# Edits on a minibinder against 5-formyltetrahydrofolate cyclo-ligase

The target is 5-formyltetrahydrofolate cyclo-ligase, from Bacteroidota.

Target sequence: MDKKELRKYIRELKKKYTQEERRLLSLEVWKKLEQDKHFQQAKIILAYWSLEDELYTHDFIKRWSREKIFLLPCVKGGELELRYFDGEEKLCPGEGYAIPEPVGEVFTDFDRIDLILVPGMAFDEAGNRLGRGKGYYDKILQNCKAYKIGVCFAFQFVEEVPTEPHDIRMDAVMK

Starting binder: QKSDLSDEEFEEKKNKARDAYREYFKSGDLALYDQAMAHMAEFTGKEKYNLIDEFTKEFEKEADQ

Predicted structure:
Amino acid sequence: MDKKELRKYIRELKKKYTQEERRLLSLEVWKKLEQDKHFQQAKIILAYWSLEDELYTHDFIKRWSREKIFLLPCVKGGELELRYFDGEEKLCPGEGYAIPEPVGEVFTDFDRIDLILVPGMAFDEAGNRLGRGKGYYDKILQNCKAYKIGVCFAFQFVEEVPTEPHDIRMDAVMK
Amino acid sequence: QKSDLSDEEFEEKKNKARDAYREYFKSGDLALYDQAMAHMAEFTGKEKYNLIDEFTKEFEKEADQ
Repeated sequence: MDKKELRKYIRELKKKYTQEERRLLSLEVWKKLEQDKHFQQAKIILAYWSLEDELYTHDFIKRWSREKIFLLPCVKGGELELRYFDGEEKLCPGEGYAIPEPVGEVFTDFDRIDLILVPGMAFDEAGNRLGRGKGYYDKILQNCKAYKIGVCFAFQFVEEVPTEPHDIRMDAVMK
Repeated sequence: QKSDLSDEEFEEKKNKARDAYREYFKSGDLALYDQAMAHMAEFTGKEKYNLIDEFTKEFEKEADQ
């Protein structure tokens, strides 16, 4: 199964779950992550503000933002930036909105990031990741040496993800 | 970006965070790091990042004396 076919297969599987089911499944994944030593020790975490069909991050980030510094990716003027998460009310609208608001200050000390929580379409046991096909996270992953945890629903964990020579592997997958 | 706290409220929370961070610096106990961060929960991420760096430098200097 090639990358395009696997993305289509996963998109069809996602349709079988309601939002409420996805939120319950997400909670189980976060419970596992909370027991992980890399998360417990992490002080500066790059995460993502989940889309409707992704592993749900919003409450997890808000809960832990009291004790950890979270960064979120933001696209502004076609450029990828990392910004501090300073509360939901300060989130930047995504591209395509008329007036983006800053999520927080721009963060540039990439070597100080302890942990990246990485979304994807699919993951495998070797830590290979299939993205949405936009190259968005590939740039982050290539430029950041932090420990990388792929986070996904159990149905996104597959036997084998097709790879290319420059694909970045996850250090772990949490499902 | 500055939190919405008054200068007095900011300094009170900063001082509580410094005290907890000092104990973290001595012991390495992550629960004390988490306490320091919780005292600064209303600060921006940049404020927290800069203050942790400031506290670390402060306590390194004290340890060297």

Every structure and every binding outcome here is computed, and none has been measured.

## E42G

Our running best is, for now, the starting design. Is its E42G version a better binder?

Result: Yes, it is the better binder by prediction, and G42 carries forward. Binder residue 42 lies in the loop between helices 2 and 3, with no steady target contact before or after the edit. The one recorded change is elsewhere: binder D34 no longer sits close to target E67, a residue of like charge. Easing that repulsion may help, but the contacts don't really explain the gain.

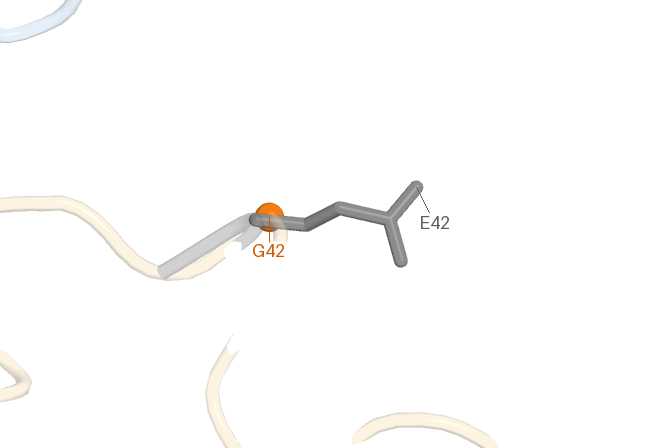
Close-up of E42G, with the old side chain gray and the new one orange; no target residue (blue) is close enough to be drawn. Only one of the repeated predictions is pictured each time, with dashes for its possible hydrogen bonds; the description keeps to bonds found in a majority of the models.

## Y33D + Y49D

True or false: compared with the running best, Y33D + Y49D changes binding to the target very little?

Result: False; binding is predicted to deteriorate greatly, so both tyrosines stay. On helix 2, Y33 lies against target K43. On helix 3, Y49 touches I44, Y84, F107 and R112, and hydrogen-bonds to D109 and R112. With two aspartates, the model finds no dependable placement for the binder. A likely reason is that a small, charged side chain cannot replace an aromatic ring among I44, Y84 and F107.

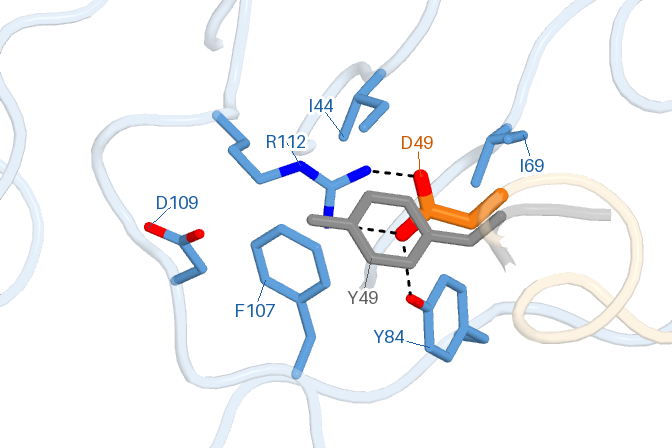
Close-up of Y49D, with target residues I44, I69, Y84, F107, D109 and R112.

## T44K + G45M

If T44K + G45M were made, would binding to the target suffer?

Result: Yes, the prediction is that it would suffer badly, and neither edit is kept. T44, in the loop before helix 3, only grazes target D86. G45, at the start of that helix, hydrogen-bonds to D86 through its own backbone. The variant has no trustworthy pose, so its new contacts cannot be read. Methionine's bulk, where glycine has no side chain, may be the trouble, though the two edits are not separated.

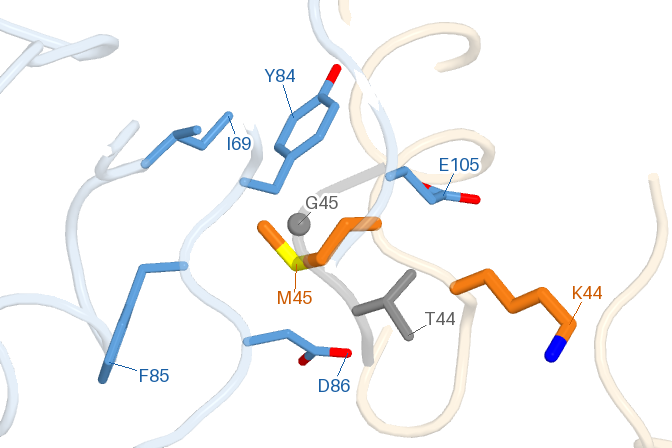
Close-up of T44K and G45M, with target residues I69, Y84, F85, D86 and E105.

## D34Y + M37L + T44Y + G45A

Would the D34Y + M37L + T44Y + G45A variant hurt the binder's grip on the target?

Result: Yes, it is expected to weaken binding, and the running best stands. Yet much looks gained. On helix 2, Y34 hydrogen-bonds to K68 and to the backbone of Q40, and touches W64, E67 and K68. Y44 rests on D86, and A45 keeps the backbone bond to D86 while meeting Y84. Against that, L37 holds only E67, where M37 also reached K68 and I69. K48 loses I69, and Q1 loses its backbone bond to E105. Perhaps the losses outweigh the gains; the contacts can't say which edit is to blame.

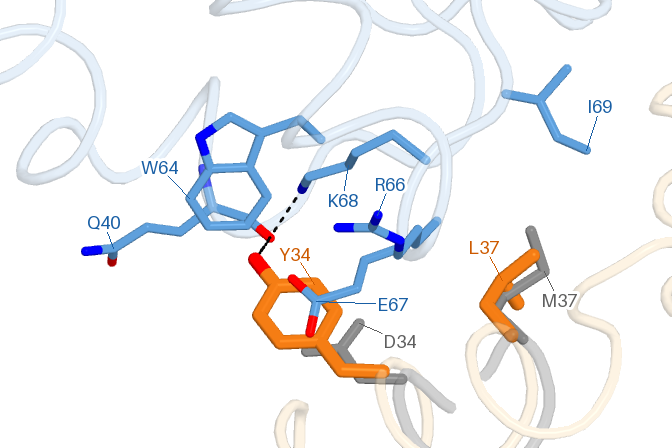
Close-up of D34Y and M37L, with target residues Q40, W64, R66, E67, K68 and I69.

## L30M + Y49F

Is the L30M + Y49F version a better binder than the running best?

Result: Yes, it is predicted to be the better binder, and both edits carry forward. On helix 2, L30 touches target Q41; M30 touches Q41 and K43. On helix 3, F49 gives up the tyrosine's hydrogen bonds to D109 and R112 but still lies against I44, Y84, F107, D109 and R112. The aromatic ring may therefore matter more here than the hydroxyl. The edits came together, so neither earns the credit alone.

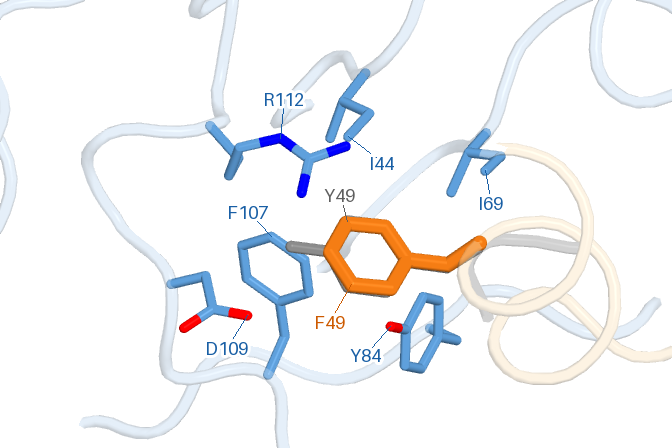
Close-up of Y49F, with target residues I44, I69, Y84, F107, D109 and R112.

## Y24F + G45D + K48H + F49Y

True or false: Y24F + G45D + K48H + F49Y leaves binding much as it is in the running best?

Result: False; binding is predicted to deteriorate greatly, and all four edits are dropped. In the running best, helix 1's Y24 hydrogen-bonds to target K43, G45 bonds to D86 through its backbone, and K48 bonds to the backbone of S65 while touching I69. F49 fills its aromatic site. The variant's placement is too uncertain to show what replaces these. One suspect is D45, which would bring a negative charge toward D86.

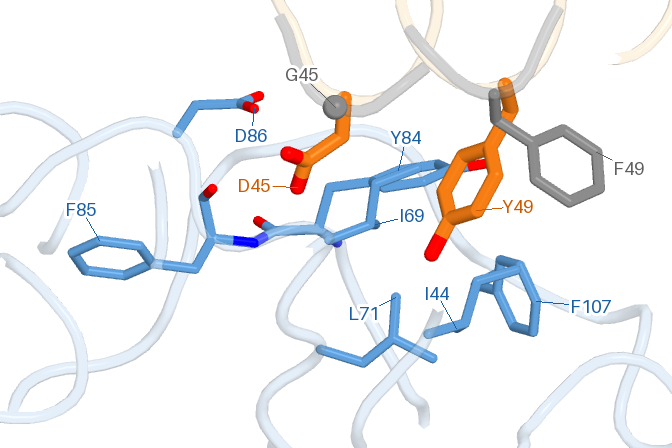
Close-up of G45D and F49Y, the variant laid onto the earlier design's pose, with target residues I44, I69, L71, Y84, F85, D86 and F107.

## Q1N + M30L + M37W + K48P

If Q1N + M30L + M37W + K48P were made, would binding suffer?

Result: Yes, a large loss is predicted, and the running best is unchanged. Q1, in the loop at the binder's start, makes only light contact with target D86, E89 and K90. M30 rests on Q41 and K43, M37 on E67 and I69. K48 bonds to the backbone of S65. No reliable pose emerges. Proline lacks lysine's long, charged side chain, so K48's contacts are probably lost, but the other three edits may matter too.

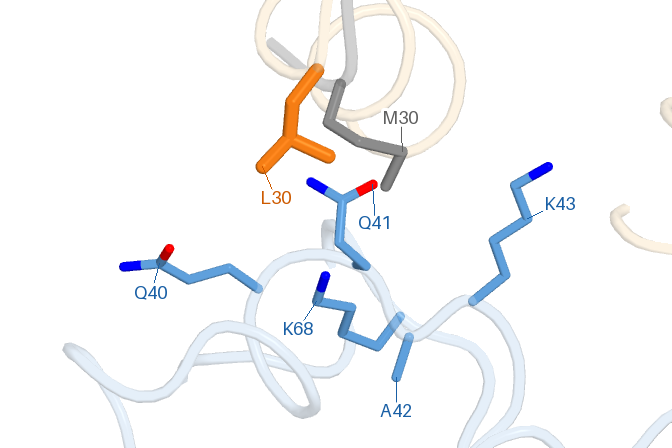
Close-up of M30L, the variant laid onto the earlier design's pose, with target residues Q40, Q41, A42, K43 and K68.

## Q1E + Y24S + Y33F + D53E

Would the Q1E + Y24S + Y33F + D53E variant hurt the binder's grip on the target?

Result: Yes, it is predicted to weaken binding, so none of the four is kept. E1 gains a salt bridge with target K90. F33 still lies against K43, and E53, on helix 3, keeps D53's salt bridge with R112. The visible loss is at residue 24: serine has no steady contact, while Y24 hydrogen-bonded to K43. Y21 picks up a bond to K43 instead. Serine's small size may be the weakness, though this mixture doesn't isolate it.

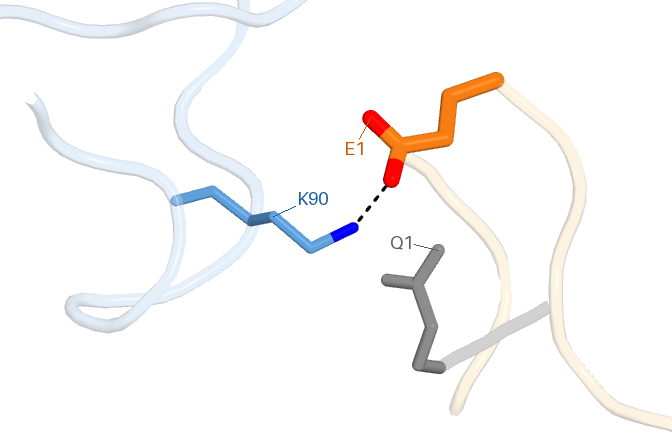
Close-up of Q1E, the old binder laid onto the new pose, with target residue K90.

## Y33F

Is the Y33F version a better binder than the running best?

Result: No, the two are predicted to be on par, and Y33 stays for now. Tyrosine and phenylalanine both rest against target K43 from helix 2. The edit removes only a hydroxyl, which has no recorded hydrogen bond to the target, so little change seems reasonable.

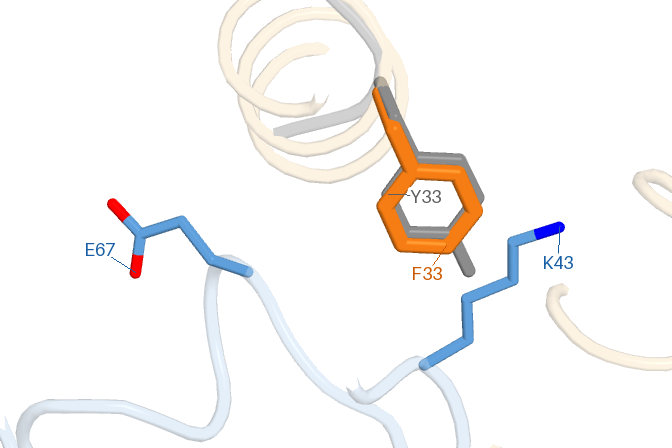
Close-up of Y33F, with target residues K43 and E67.

## D34K + M37H + K48Y + F49E

True or false: D34K + M37H + K48Y + F49E barely alters binding relative to the running best?

Result: False; binding is predicted to deteriorate greatly, and nothing carries forward. D34 now touches target E67 and forms a salt bridge with K68, while M37 lies on E67 and I69. K48 bonds to the backbone of S65, and F49 sits among I44, Y84 and F107. The model cannot place the variant dependably. F49E probably hurts by putting charge where an aromatic ring sat, but four edits share the result.

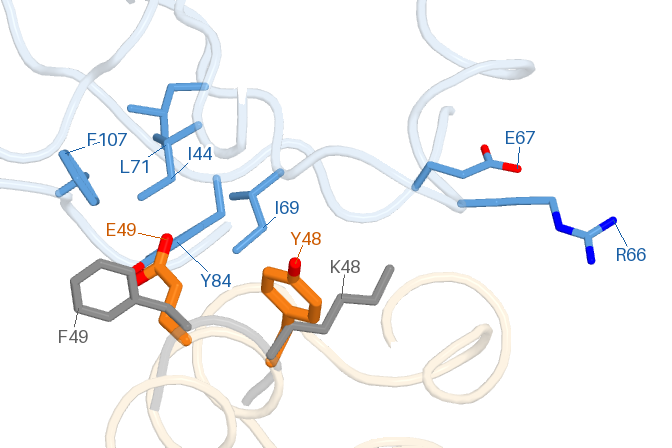
Close-up of K48Y and F49E, the variant laid onto the earlier design's pose, with target residues I44, R66, E67, I69, L71, Y84 and F107.

## Q1V + M37L + G45Q + K48H

If Q1V + M37L + G45Q + K48H were made, would binding suffer?

Result: Yes, severely, according to the prediction, and the running best remains. The edits touch Q1's light contacts, M37's hold on target E67 and I69, G45's backbone bond to D86, and K48's bond to the backbone of S65. No trustworthy pose shows what follows. Glutamine is far larger than glycine, so crowding near D86 is one possible cause among several.

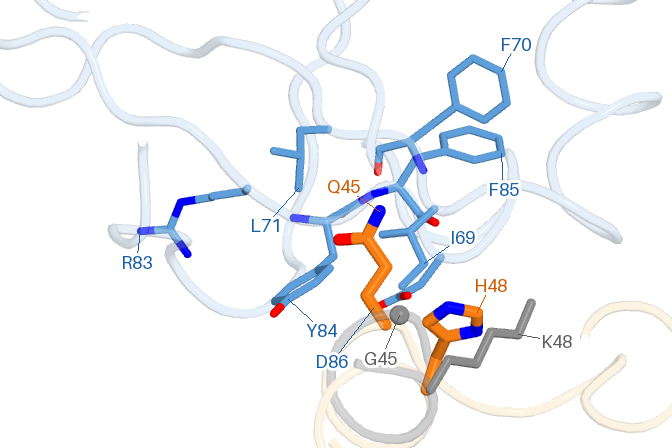
Close-up of G45Q and K48H, the variant laid onto the earlier design's pose, with target residues I69, F70, L71, R83, Y84, F85 and D86.

## Y33T + F49L

Would the Y33T + F49L variant hurt the binder's grip on the target?

Result: Yes, it is predicted to weaken binding greatly, and both aromatics stay. T33 does hydrogen-bond to target K43. But L49 reaches only I44, I69 and R112, losing Y84, F107 and D109. Y24's bond to K43 disappears, as do M30's contacts with Q41 and K43. Leucine is greasy but not aromatic, which suggests that greasiness alone doesn't satisfy position 49.

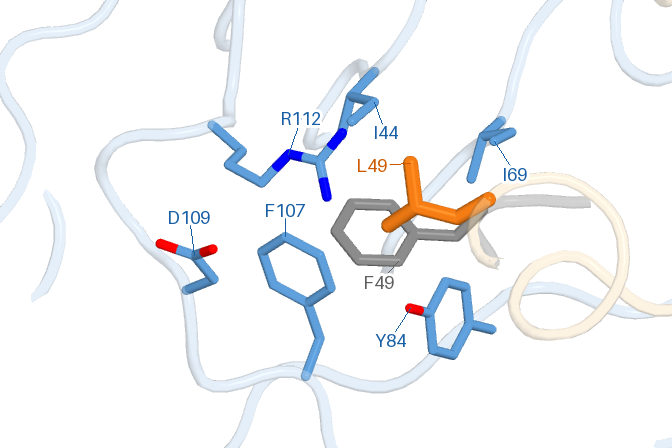
Close-up of F49L, with target residues I44, I69, Y84, F107, D109 and R112.

## D34A + D64N

Is the D34A + D64N version a better binder than the running best?

Result: Yes, it is the better binder by prediction, and both edits carry forward. A34 still touches target E67 but gives up the salt bridge with K68. Residue 64, near the end of helix 3, has no steady contact either way. Nearby, Y24 now also rests on K43, and M37 trades I69 for K68, while K48 loses its bond to the backbone of S65. Removing a negative charge beside E67 may help, but the edits are not separated.

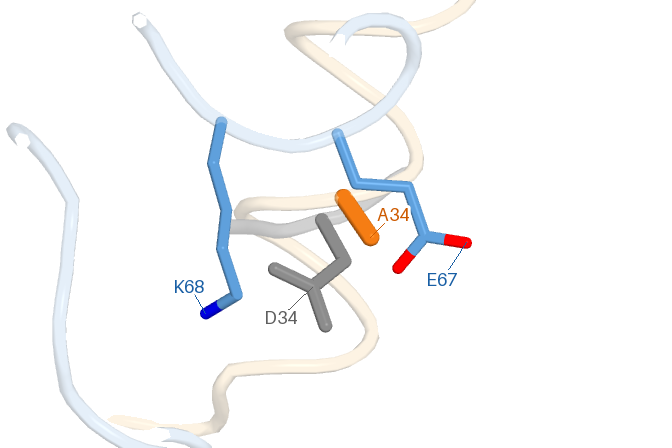
Close-up of D34A, with target residues E67 and K68.

## Y24H + Y33F + L51A + D53N

True or false: Y24H + Y33F + L51A + D53N makes very little difference to binding?

Result: False; binding is predicted to improve, and all four edits carry forward. H24 keeps both the hydrogen bond to target K43 and the contact with it. F33 keeps its place on K43. N53 hydrogen-bonds to R112 in place of D53's salt bridge, and residue 51 has no steady contact before or after. The contacts are nearly unchanged, so they don't explain the gain.

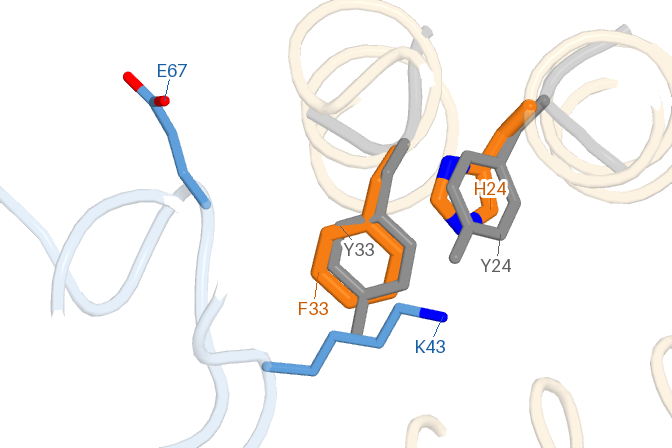
Close-up of Y24H and Y33F, with target residues K43 and E67.

## G45I + K46H

If G45I + K46H were made, would binding to the target suffer?

Result: Yes, a large loss is predicted, and neither edit is kept. I45 touches target I69, Y84 and D86, but the backbone bond to D86 is gone. H46 keeps E105 and loses Y84, which K46 also touched. M37 loses K68, K48 loses I69, and F49 loses D109; Y21 gains a bond to K43. Isoleucine's bulk may disturb this close approach, though K46H could share the blame.

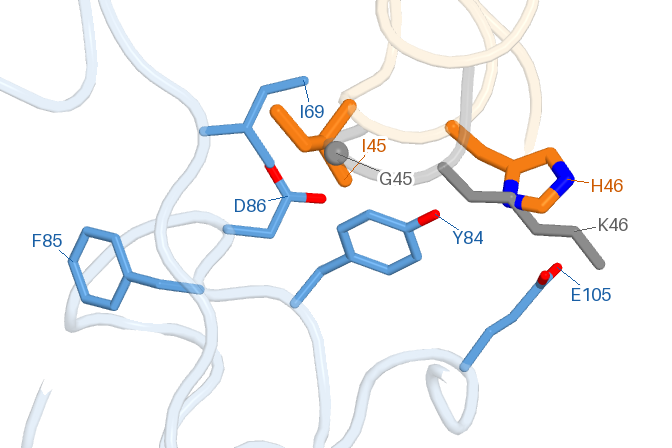
Close-up of G45I and K46H, with target residues I69, Y84, F85, D86 and E105.

## M30I + F33Y + K46A + F49W

Would the M30I + F33Y + K46A + F49W variant hurt the binder's grip on the target?

Result: Yes, it is predicted to weaken binding greatly, and the running best stands. M30 rests on target Q41 and K43, F33 on K43, K46 on Y84 and E105, and F49 in its aromatic site. The variant has no dependable pose. Alanine is too short to replace lysine's reach, and tryptophan is larger than phenylalanine; either size change could contribute.

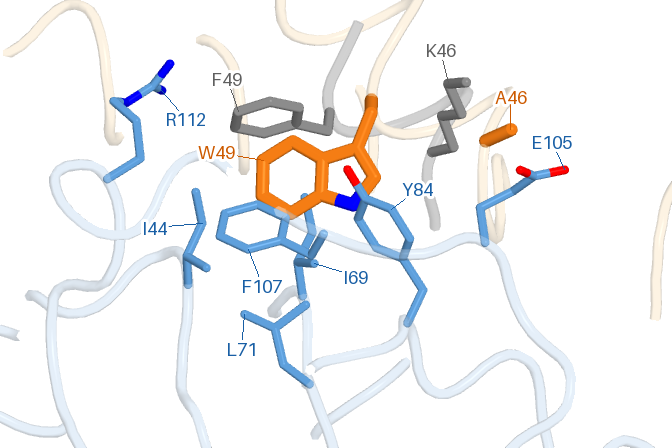
Close-up of K46A and F49W, the variant laid onto the earlier design's pose, with target residues I44, I69, L71, Y84, E105, F107 and R112.

## The overall best

The best design is the one reached with Y24H + Y33F + L51A + D53N, which also carries E42G, L30M, Y49F, D34A and D64N. It is predicted to bind far better than the starting design.

Final binder: QKSDLSDEEFEEKKNKARDAYREHFKSGDMALFAQAMAHMAGFTGKEKFNAINEFTKEFEKEANQ

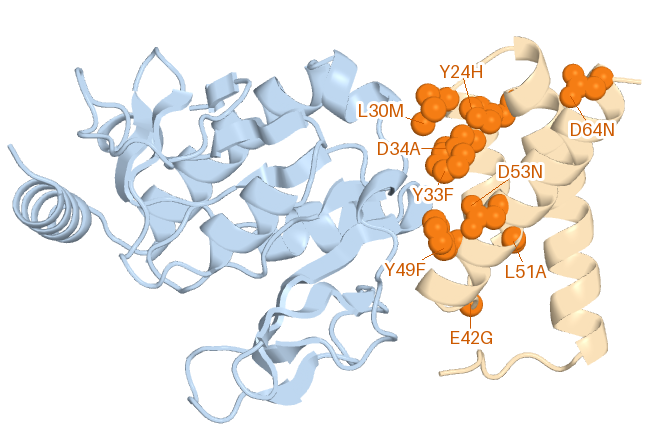
The whole final complex, with the target pale blue, the binder pale orange and the side chains that differ from the start as orange spheres.

## What this target wants from a binder

What do the predictions favor? At binder position 49, an aromatic ring, phenylalanine or tyrosine, set among target I44, Y84 and F107. Aspartate, glutamate and leucine there all come with large losses, as does tryptophan, though always alongside other edits.

At position 45, they favor glycine, whose backbone bonds to D86. Every replacement tried appears in a poorer variant, even alanine, which keeps that bond; none was tested alone.

Around K43, position 33 suits phenylalanine or tyrosine about equally, and position 24 suits tyrosine or histidine, which can hydrogen-bond. Methionine at 30 adds contact there. Keep methionine at 37, near E67, and lysines at 46 and 48, since their replacements occur only in poorer variants, again in mixtures.

At position 34, beside E67, small and neutral alanine looks preferable to aspartate, while tyrosine and lysine appear only in poorer variants. At 53, asparagine can hold R112, as aspartate and glutamate also do.

Above all, avoid charge at 49 and bulk at 45, remembering that most of these lessons come from edits made together.